# A nanobody against a ricin-type lectin domain

A tryptophan on a helix is the landmark of this site on a ricin-type beta-trefoil lectin protein from Actinoplanes. Small and aliphatic residues line the same helix, and arginines lie on nearby strands. The binder is a nanobody, numbered sequentially rather than by an antibody scheme. All structures and changes in binding here are predicted, not measured.

Target: MIVQRHWWNGSSTARFRRDVYIRSDGFQWDVLVQIGGTAGRYRVQECPGRGSALIVADAWRGSNEDWQELEPQAAAG

Starting nanobody: EVQLVESGGGVVQPGGSLRLSCAASGSVISKPAIAWYRQAPGKQRELVALINRKGKSDSADSVKGRFTISRVNAKDTVYLQMNSLRPEDTALYYCYMLDPEGMELYDYWGQGTLVTVSS

Predicted structure:
Amino acid sequence: MIVQRHWWNGSSTARFRRDVYIRSDGFQWDVLVQIGGTAGRYRVQECPGRGSALIVADAWRGSNEDWQELEPQAAAG
Amino acid sequence: EVQLVESGGGVVQPGGSLRLSCAASGSVISKPAIAWYRQAPGKQRELVALINRKGKSDSADSVKGRFTISRVNAKDTVYLQMNSLRPEDTALYYCYMLDPEGMELYDYWGQGTLVTVSS
Repeated sequence: MIVQRHWWNGSSTARFRRDVYIRSDGFQWDVLVQIGGTAGRYRVQECPGRGSALIVADAWRGSNEDWQELEPQAAAG
Repeated sequence: EVQLVESGGGVVQPGGSLRLSCAASGSVISKPAIAWYRQAPGKQRELVALINRKGKSDSADSVKGRFTISRVNAKDTVYLQMNSLRPEDTALYYCYMLDPEGMELYDYWGQGTLVTVSS
């Protein structure tokens, strides 16, 4: 799975930091939310397609306007 | 505490229609994003359709063109209209709140509503 889009909520406090990723391998799509940075917890929702992934990613970001989109990392090896 | 209540399931012949309802109550944000899932015996639970706060929706390829998800502006109720039902649509259907915050703090699944499609 390759990260297609990535947002973070701008929190300077690791406990409250959340990251949302849309991932795909060209056939399968999912959305991952990371809570507490790389050492924290995460949840993955498999999606039938890109449209569903966009809806899930939007829902998991909620109505908070502090979310920022980051450039996706180059394909992680 | 969030409660999701599914209704509208039943027994229907192939080619028939049903409309499922998902009502959200408790300490929820207004007009939450809602997904419908289903689980048939011996199969994994699968995402069927979803709708965000603004009414943008999508559905799985297996039901696209037959199932329509919608919401009514003044209510926190989401509907799944199921047309052209097939025996393979037989399953227990659940609604699930996609927000708040996408956190696994609460996995609220209702009891589900059973849909049986048989001749």

Initially, the binder's CDR2 lies against target S52, I55 and G62, its framework meets target Q45 and P48, and its CDR3 forms salt bridges with target R41 and R43. Mutations always refer to the binder. Each mutant is built on the current lead, the best design so far, and compared with it.

## CDR2 and CDR3 along the helix and strands

K56Y+L105E changes a CDR2 lysine resting on target I55 and a CDR3 leucine grazing target R41. Under this pair, predicted binding is essentially unaffected. Y56 only brushes I55 and E105 finds no lasting partner, so neither original contact seems important in this pose.

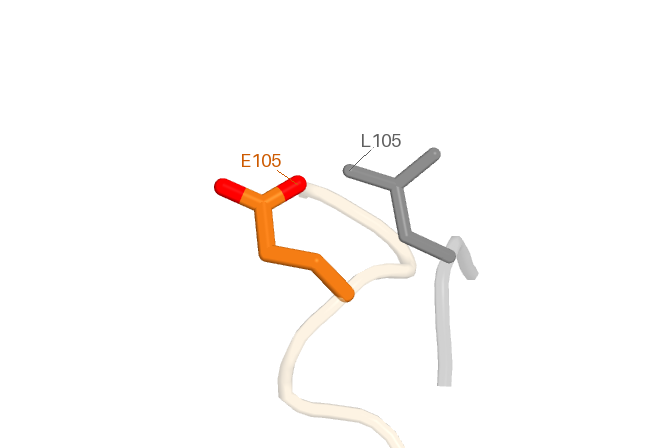
L105E, with no target residue near enough to draw; close-ups show old side chains in gray, new ones in orange and target residues in blue. Only one of the repeated predictions is pictured each time, with dashes for its possible hydrogen bonds; the discussion ignores those that don't recur across predictions.

I51T+G102A+D107Y alters two residues without steady contacts, plus D107, which pairs with target R43. With these mutations, the binder appears in the model to bind less tightly. It cannot be placed reliably. Losing the charge pair, adding a bulky ring or disturbing the loops could each contribute.

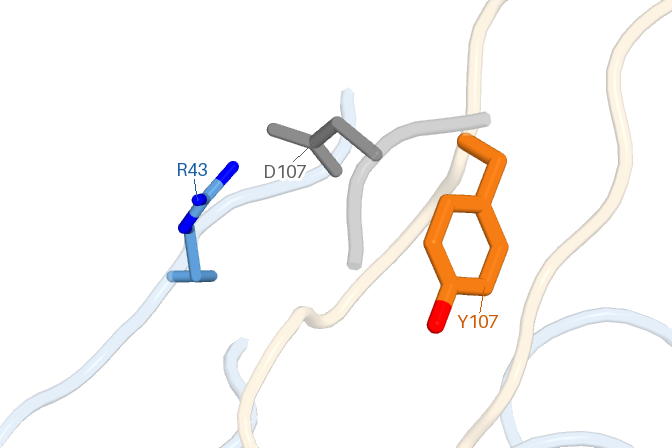
D107Y beside target R43.

G102N+E104D replaces a CDR3 glycine that has no stable partner and shortens the acid paired with target R41. The binder ends up with about the same computed binding. D104 keeps the salt bridge, N102 stays unengaged, and binder P100 gains contact with target G62.

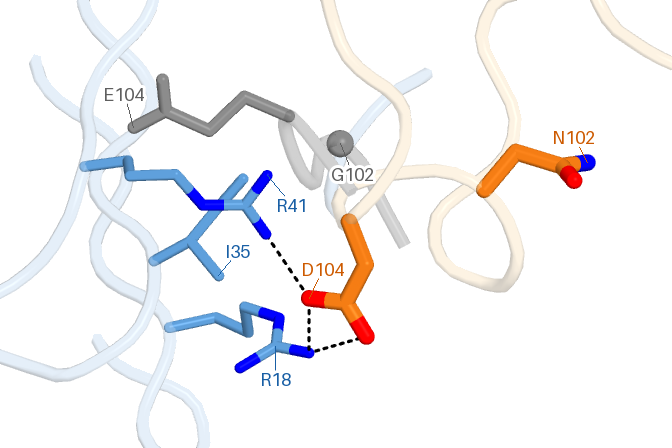
E104D and G102N, with target R18, I35 and R41.

L50D+R53V+L98N changes three helix-facing residues: L50 lies on target S52 and I55, R53 on target G62, and L98 on target A59, with a backbone hydrogen bond to target W60. The predicted outcome, against the current lead, is a wash. The pose shifts, leaving D50 on I55, V53 on G62 and S63, and N98 on W60. Binder P100 now reaches target R18 and G62, which may offset the lost leucine contacts.

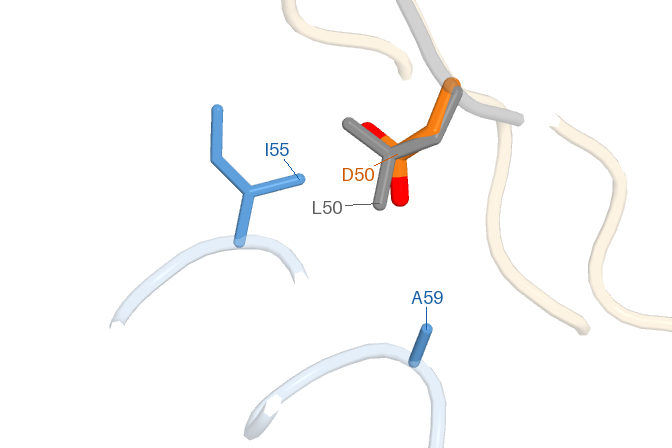
L50D near target I55 and A59.

D99E+M103I lengthens a CDR3 acid grazing target A59 and replaces a methionine lying against target R18 and I35. Under these mutations, modelled binding is about unchanged. The binder shifts, and I103 meets target F16 and I35 while its backbone bonds to R41. E99 holds nothing. One set of contacts seems to be traded for an equivalent one.

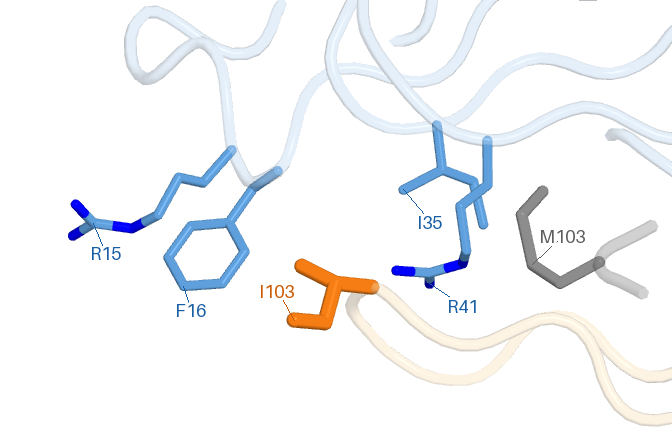
M103I among target R15, F16, I35 and R41.

E104D alone shortens the partner of target R41. With it, the binder is predicted to bind just as tightly. That salt bridge survives while the one from binder D107 to target R43 disappears, suggesting that the latter is dispensable.

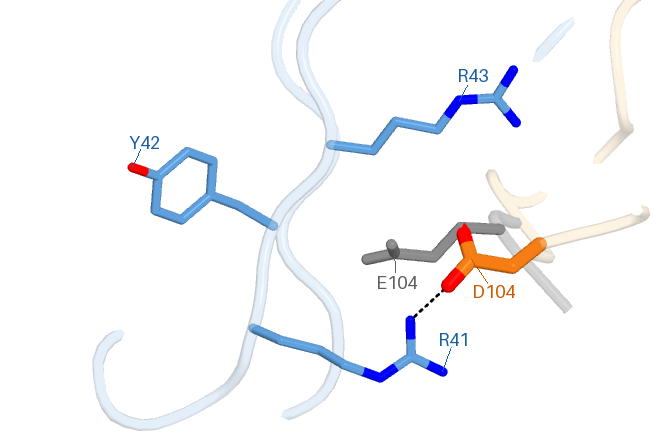
E104D with target R41, Y42 and R43.

## The helix face

R53S removes the long CDR2 side chain covering target G62. The binder ends up binding worse in the prediction, and its position becomes uncertain. Valine was tolerated here alongside other mutations, so serine may offer too little nonpolar surface to cover the exposed backbone at a glycine.

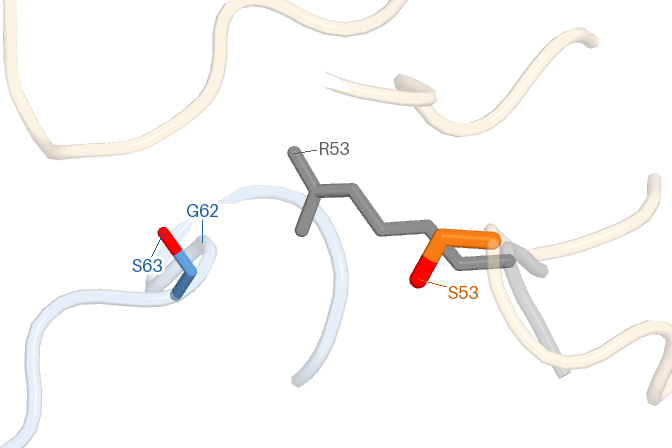
R53S near target G62 and S63.

N52L replaces a CDR2 asparagine lightly touching target I55 and D58. The computed outcome, relative to the current lead, is a loss. No dependable complex emerges. A branched, nonpolar side chain may be unsuited to a spot beside the target's carboxylate.

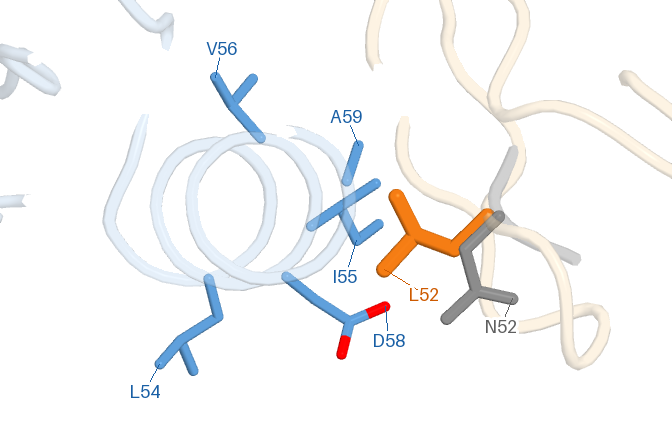
N52L laid onto the earlier pose, with target I55, V56, D58 and A59.

L98F enlarges the CDR3 residue that rests on target A59 and bonds through its backbone to target W60. Under L98F, predicted binding is better. The ring spans target V56, A59 and W60, probably covering this hydrophobic patch more fully than leucine. Binder Y96 gains a hydrogen bond to target Q45, and binder P100 reaches target R18 and G62. This mutant becomes the current lead.

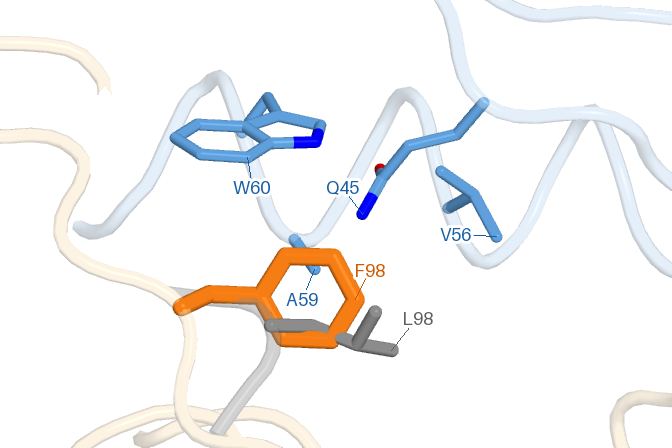
L98F with target Q45, V56, A59 and W60.

## CDR3 and the arginine-bearing strands

E101V+E104R+L105F changes three CDR3 residues. In the current lead, E101 makes a backbone hydrogen bond to target R18, E104 pairs with target R41, and L105 lies across target V33, I35, Y42 and R43, bonding to R43 through its backbone. With this trio, the binder is expected to bind less tightly. F105 still covers the strands, but those bonds and the salt bridge go, and binder F98 leaves target A59. Placing R104 near the target's arginines plausibly adds repulsion.

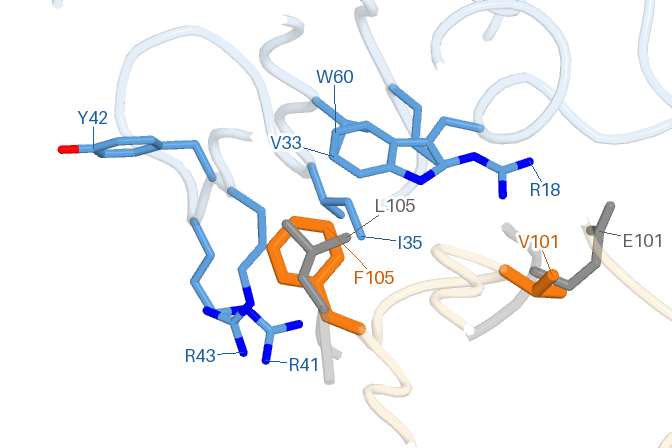
L105F and E101V, with target R18, V33, I35, R43 and W60.

N52S+D107Q changes an asparagine now hydrogen-bonded to target D58 and the aspartate paired with target R43. The binder ends up with better predicted binding. S52 only skims target I55 and D58, while Q107 rests against R43. Binder L50 and binder D58 gain contact with target S52, the latter also with target G51. A smaller residue at 52 may let CDR2 settle closer, though neither mutation is isolated. Both enter the current lead.

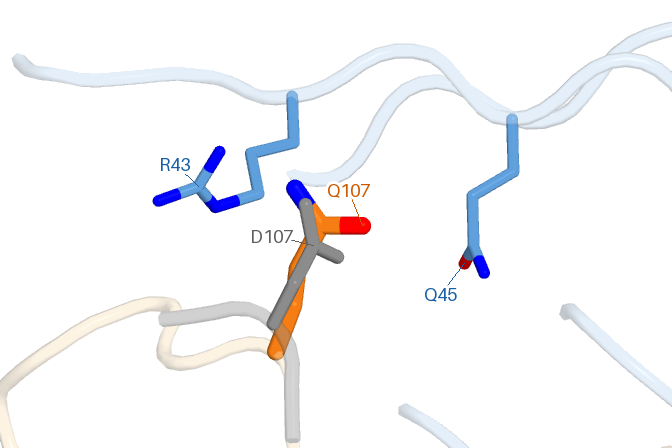
D107Q beside target R43 and Q45.

## The CDR3 loop around the tryptophan

D99L+L105F replaces an aspartate brushing target W60 and the leucine on target V33, I35, Y42 and R43. The modelled outcome, against the current lead, is a large loss. L99 finds no partner, and F105 keeps V33 and I35 but exchanges Y42 and R43 for W60. Hydrogen bonds to target R18, R43 and Q45 vanish. Both mutants carrying L105F lose ground, hinting that the ring displaces the loop, but it never appears alone.

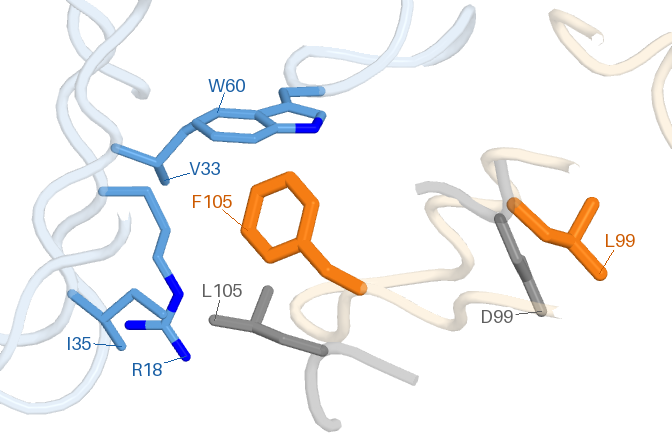
L105F and D99L, with target R18, V33, I35 and W60.

P100N replaces the proline that touches target W60 and G62 and bonds through its backbone to target R18. Under P100N, predicted binding is far worse. N100 retains only W60, and binder D58 loses its grip on target G51 and S52. In this loop sequence, proline's rigidity may be holding a shape that asparagine cannot.

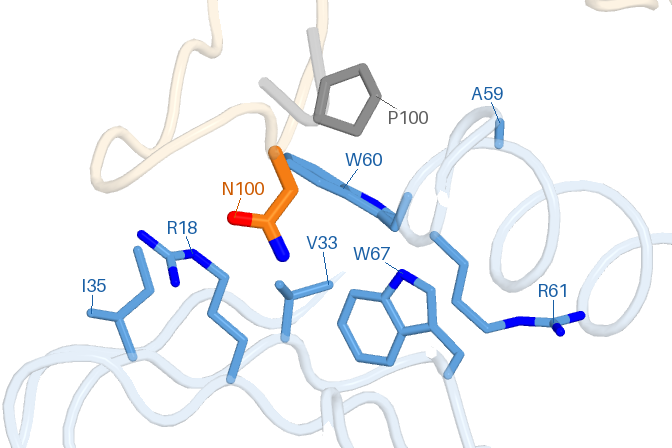
P100N with target R18, A59, W60 and R61.

S57T+D99G+P100N combines that same proline replacement with changes to a CDR2 serine grazing target I55 and the aspartate grazing target W60. With all three, the binder appears in the model to bind more tightly. N100 now forms a backbone-to-backbone hydrogen bond with target A59, bonds to the backbone of W60, and lies against W60 and R61. Binder M103 picks up a backbone bond to target R18, while T57 and G99 touch the target only lightly.

Since P100N alone does harm, its companions matter. Glycine may permit a backbone turn that brings N100 to the end of the helix, although T57 could also contribute. All three join the current lead.

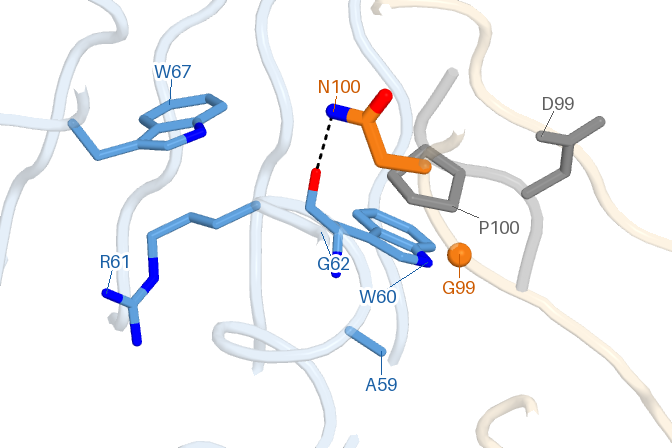
P100N and D99G, with target A59, W60, R61 and G62.

## The outer stretch of CDR3 and its supports

M103E+Y106L changes the methionine whose backbone bonds to target R18 and a tyrosine with no persistent contact. The binder ends up with weaker computed binding. E103 loses that bond, L106 merely brushes target W60, and binder S52 leaves target I55. Y106 might support the loop from within.

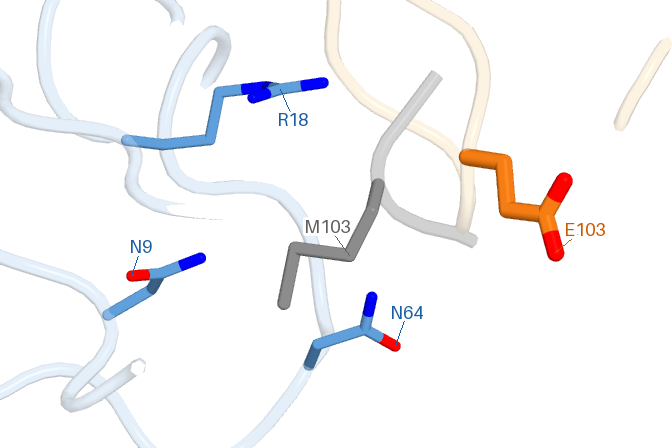
M103E near target N9, R18 and N64.

E101I+M103E pairs the same change beside target R18 with replacement of a glutamate that now has no steady partner. The predicted outcome, relative to the current lead, is a wash. E103 keeps the backbone bond and touches target F16, while I101 remains free. A backbone contact can evidently survive a very different side chain.

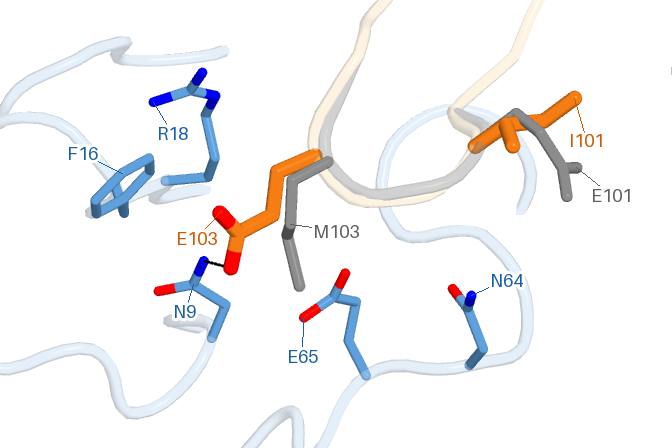
M103E and E101I, with target N9, F16, R18 and N64.

I34L+M103E adds a swap in CDR1, where I34 makes no lasting contact, to that change beside target R18. Under this pair, modelled binding is again about unaffected. L34 stays out of contact. E103 keeps the R18 bond, touches target N9 and hydrogen-bonds to target N64, without net benefit. Its tolerance in two mutants points to Y106L as the likelier cause of the earlier loss.

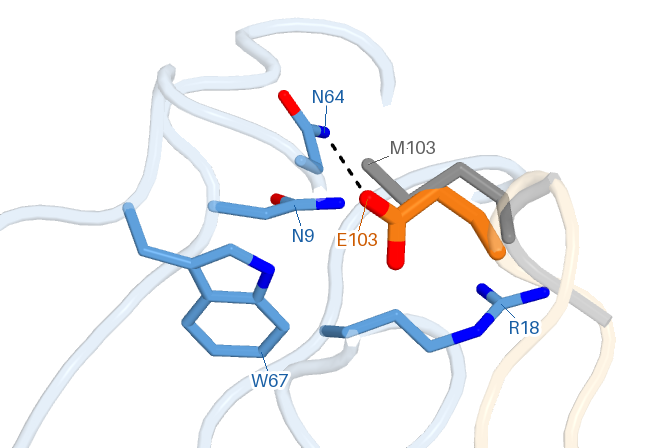
M103E with target N9, R18, N64 and W67.

Y96W+G99S enlarges two CDR3 residues with light contacts, Y96 to target Q45 and W60, and G99 to target A59 and W60. With these mutations, the binder is predicted to bind far less tightly. It has no trustworthy placement. Tryptophan may crowd the interface, or serine may hinder the turn leading to N100; the two cannot be separated.

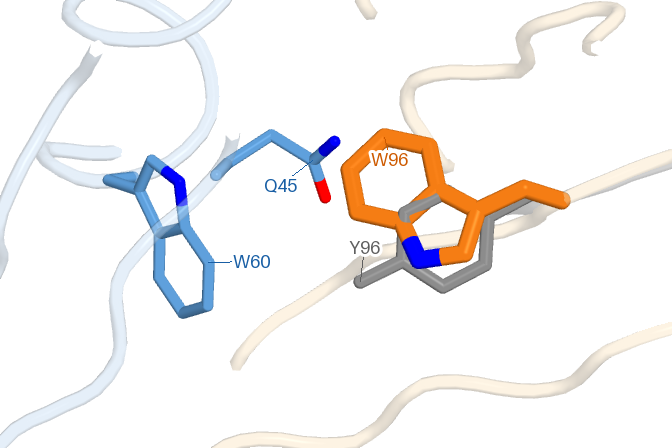
Y96W beside target Q45 and W60.

## What the target wants

The best design carries N52S+S57T+L98F+D99G+P100N+D107Q. Its modelled interface is confident, and its predicted binding is far better than the starting nanobody's.

Final nanobody: EVQLVESGGGVVQPGGSLRLSCAASGSVISKPAIAWYRQAPGKQRELVALISRKGKTDSADSVKGRFTISRVNAKDTVYLQMNSLRPEDTALYYCYMFGNEGMELYQYWGQGTLVTVSS

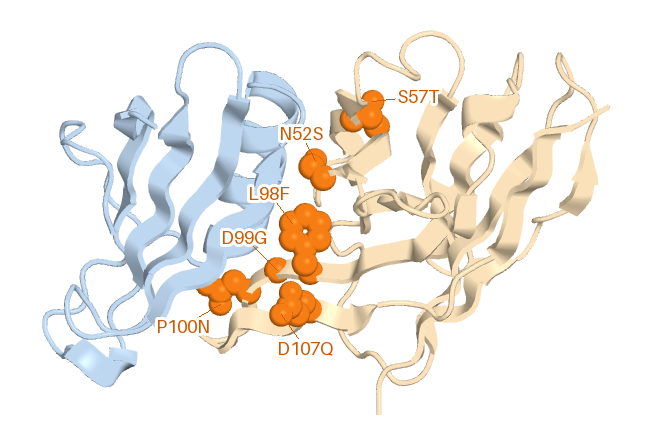
The final complex, with the target pale blue, the binder pale orange and side chains that differ from the start as orange spheres.

The predictions favor close coverage of the target's helix. Binder position 98 suits an aromatic ring over target V56, A59 and W60, the one gain traced to a single mutation. Asparagine at 100 can bond to the helix backbone, but is favored only in company with G99 and T57. Leucine at 105 suits target V33 and I35, while position 103 reaches target R18 through its backbone and tolerates varied side chains.

In CDR2, the models favor a small polar residue at 52 and a side chain at 53 large enough to cover target G62; the final arginine also pairs with target D58. Binder L50 rests on target I55, and binder D58 hydrogen-bonds to target S52. Framework Y37 bonds to target Q45, and framework L47 and A60 flank target P48. The starting salt bridges to target R41 and R43 appear dispensable.

The predictions argue against leucine at 52, serine at 53, and P100N on its own. With less certainty, because they occur only in combinations, they also disfavor aromatic replacements at 105 and 107, arginine at 104, leucine at 99 or 106, and the pair Y96W+G99S.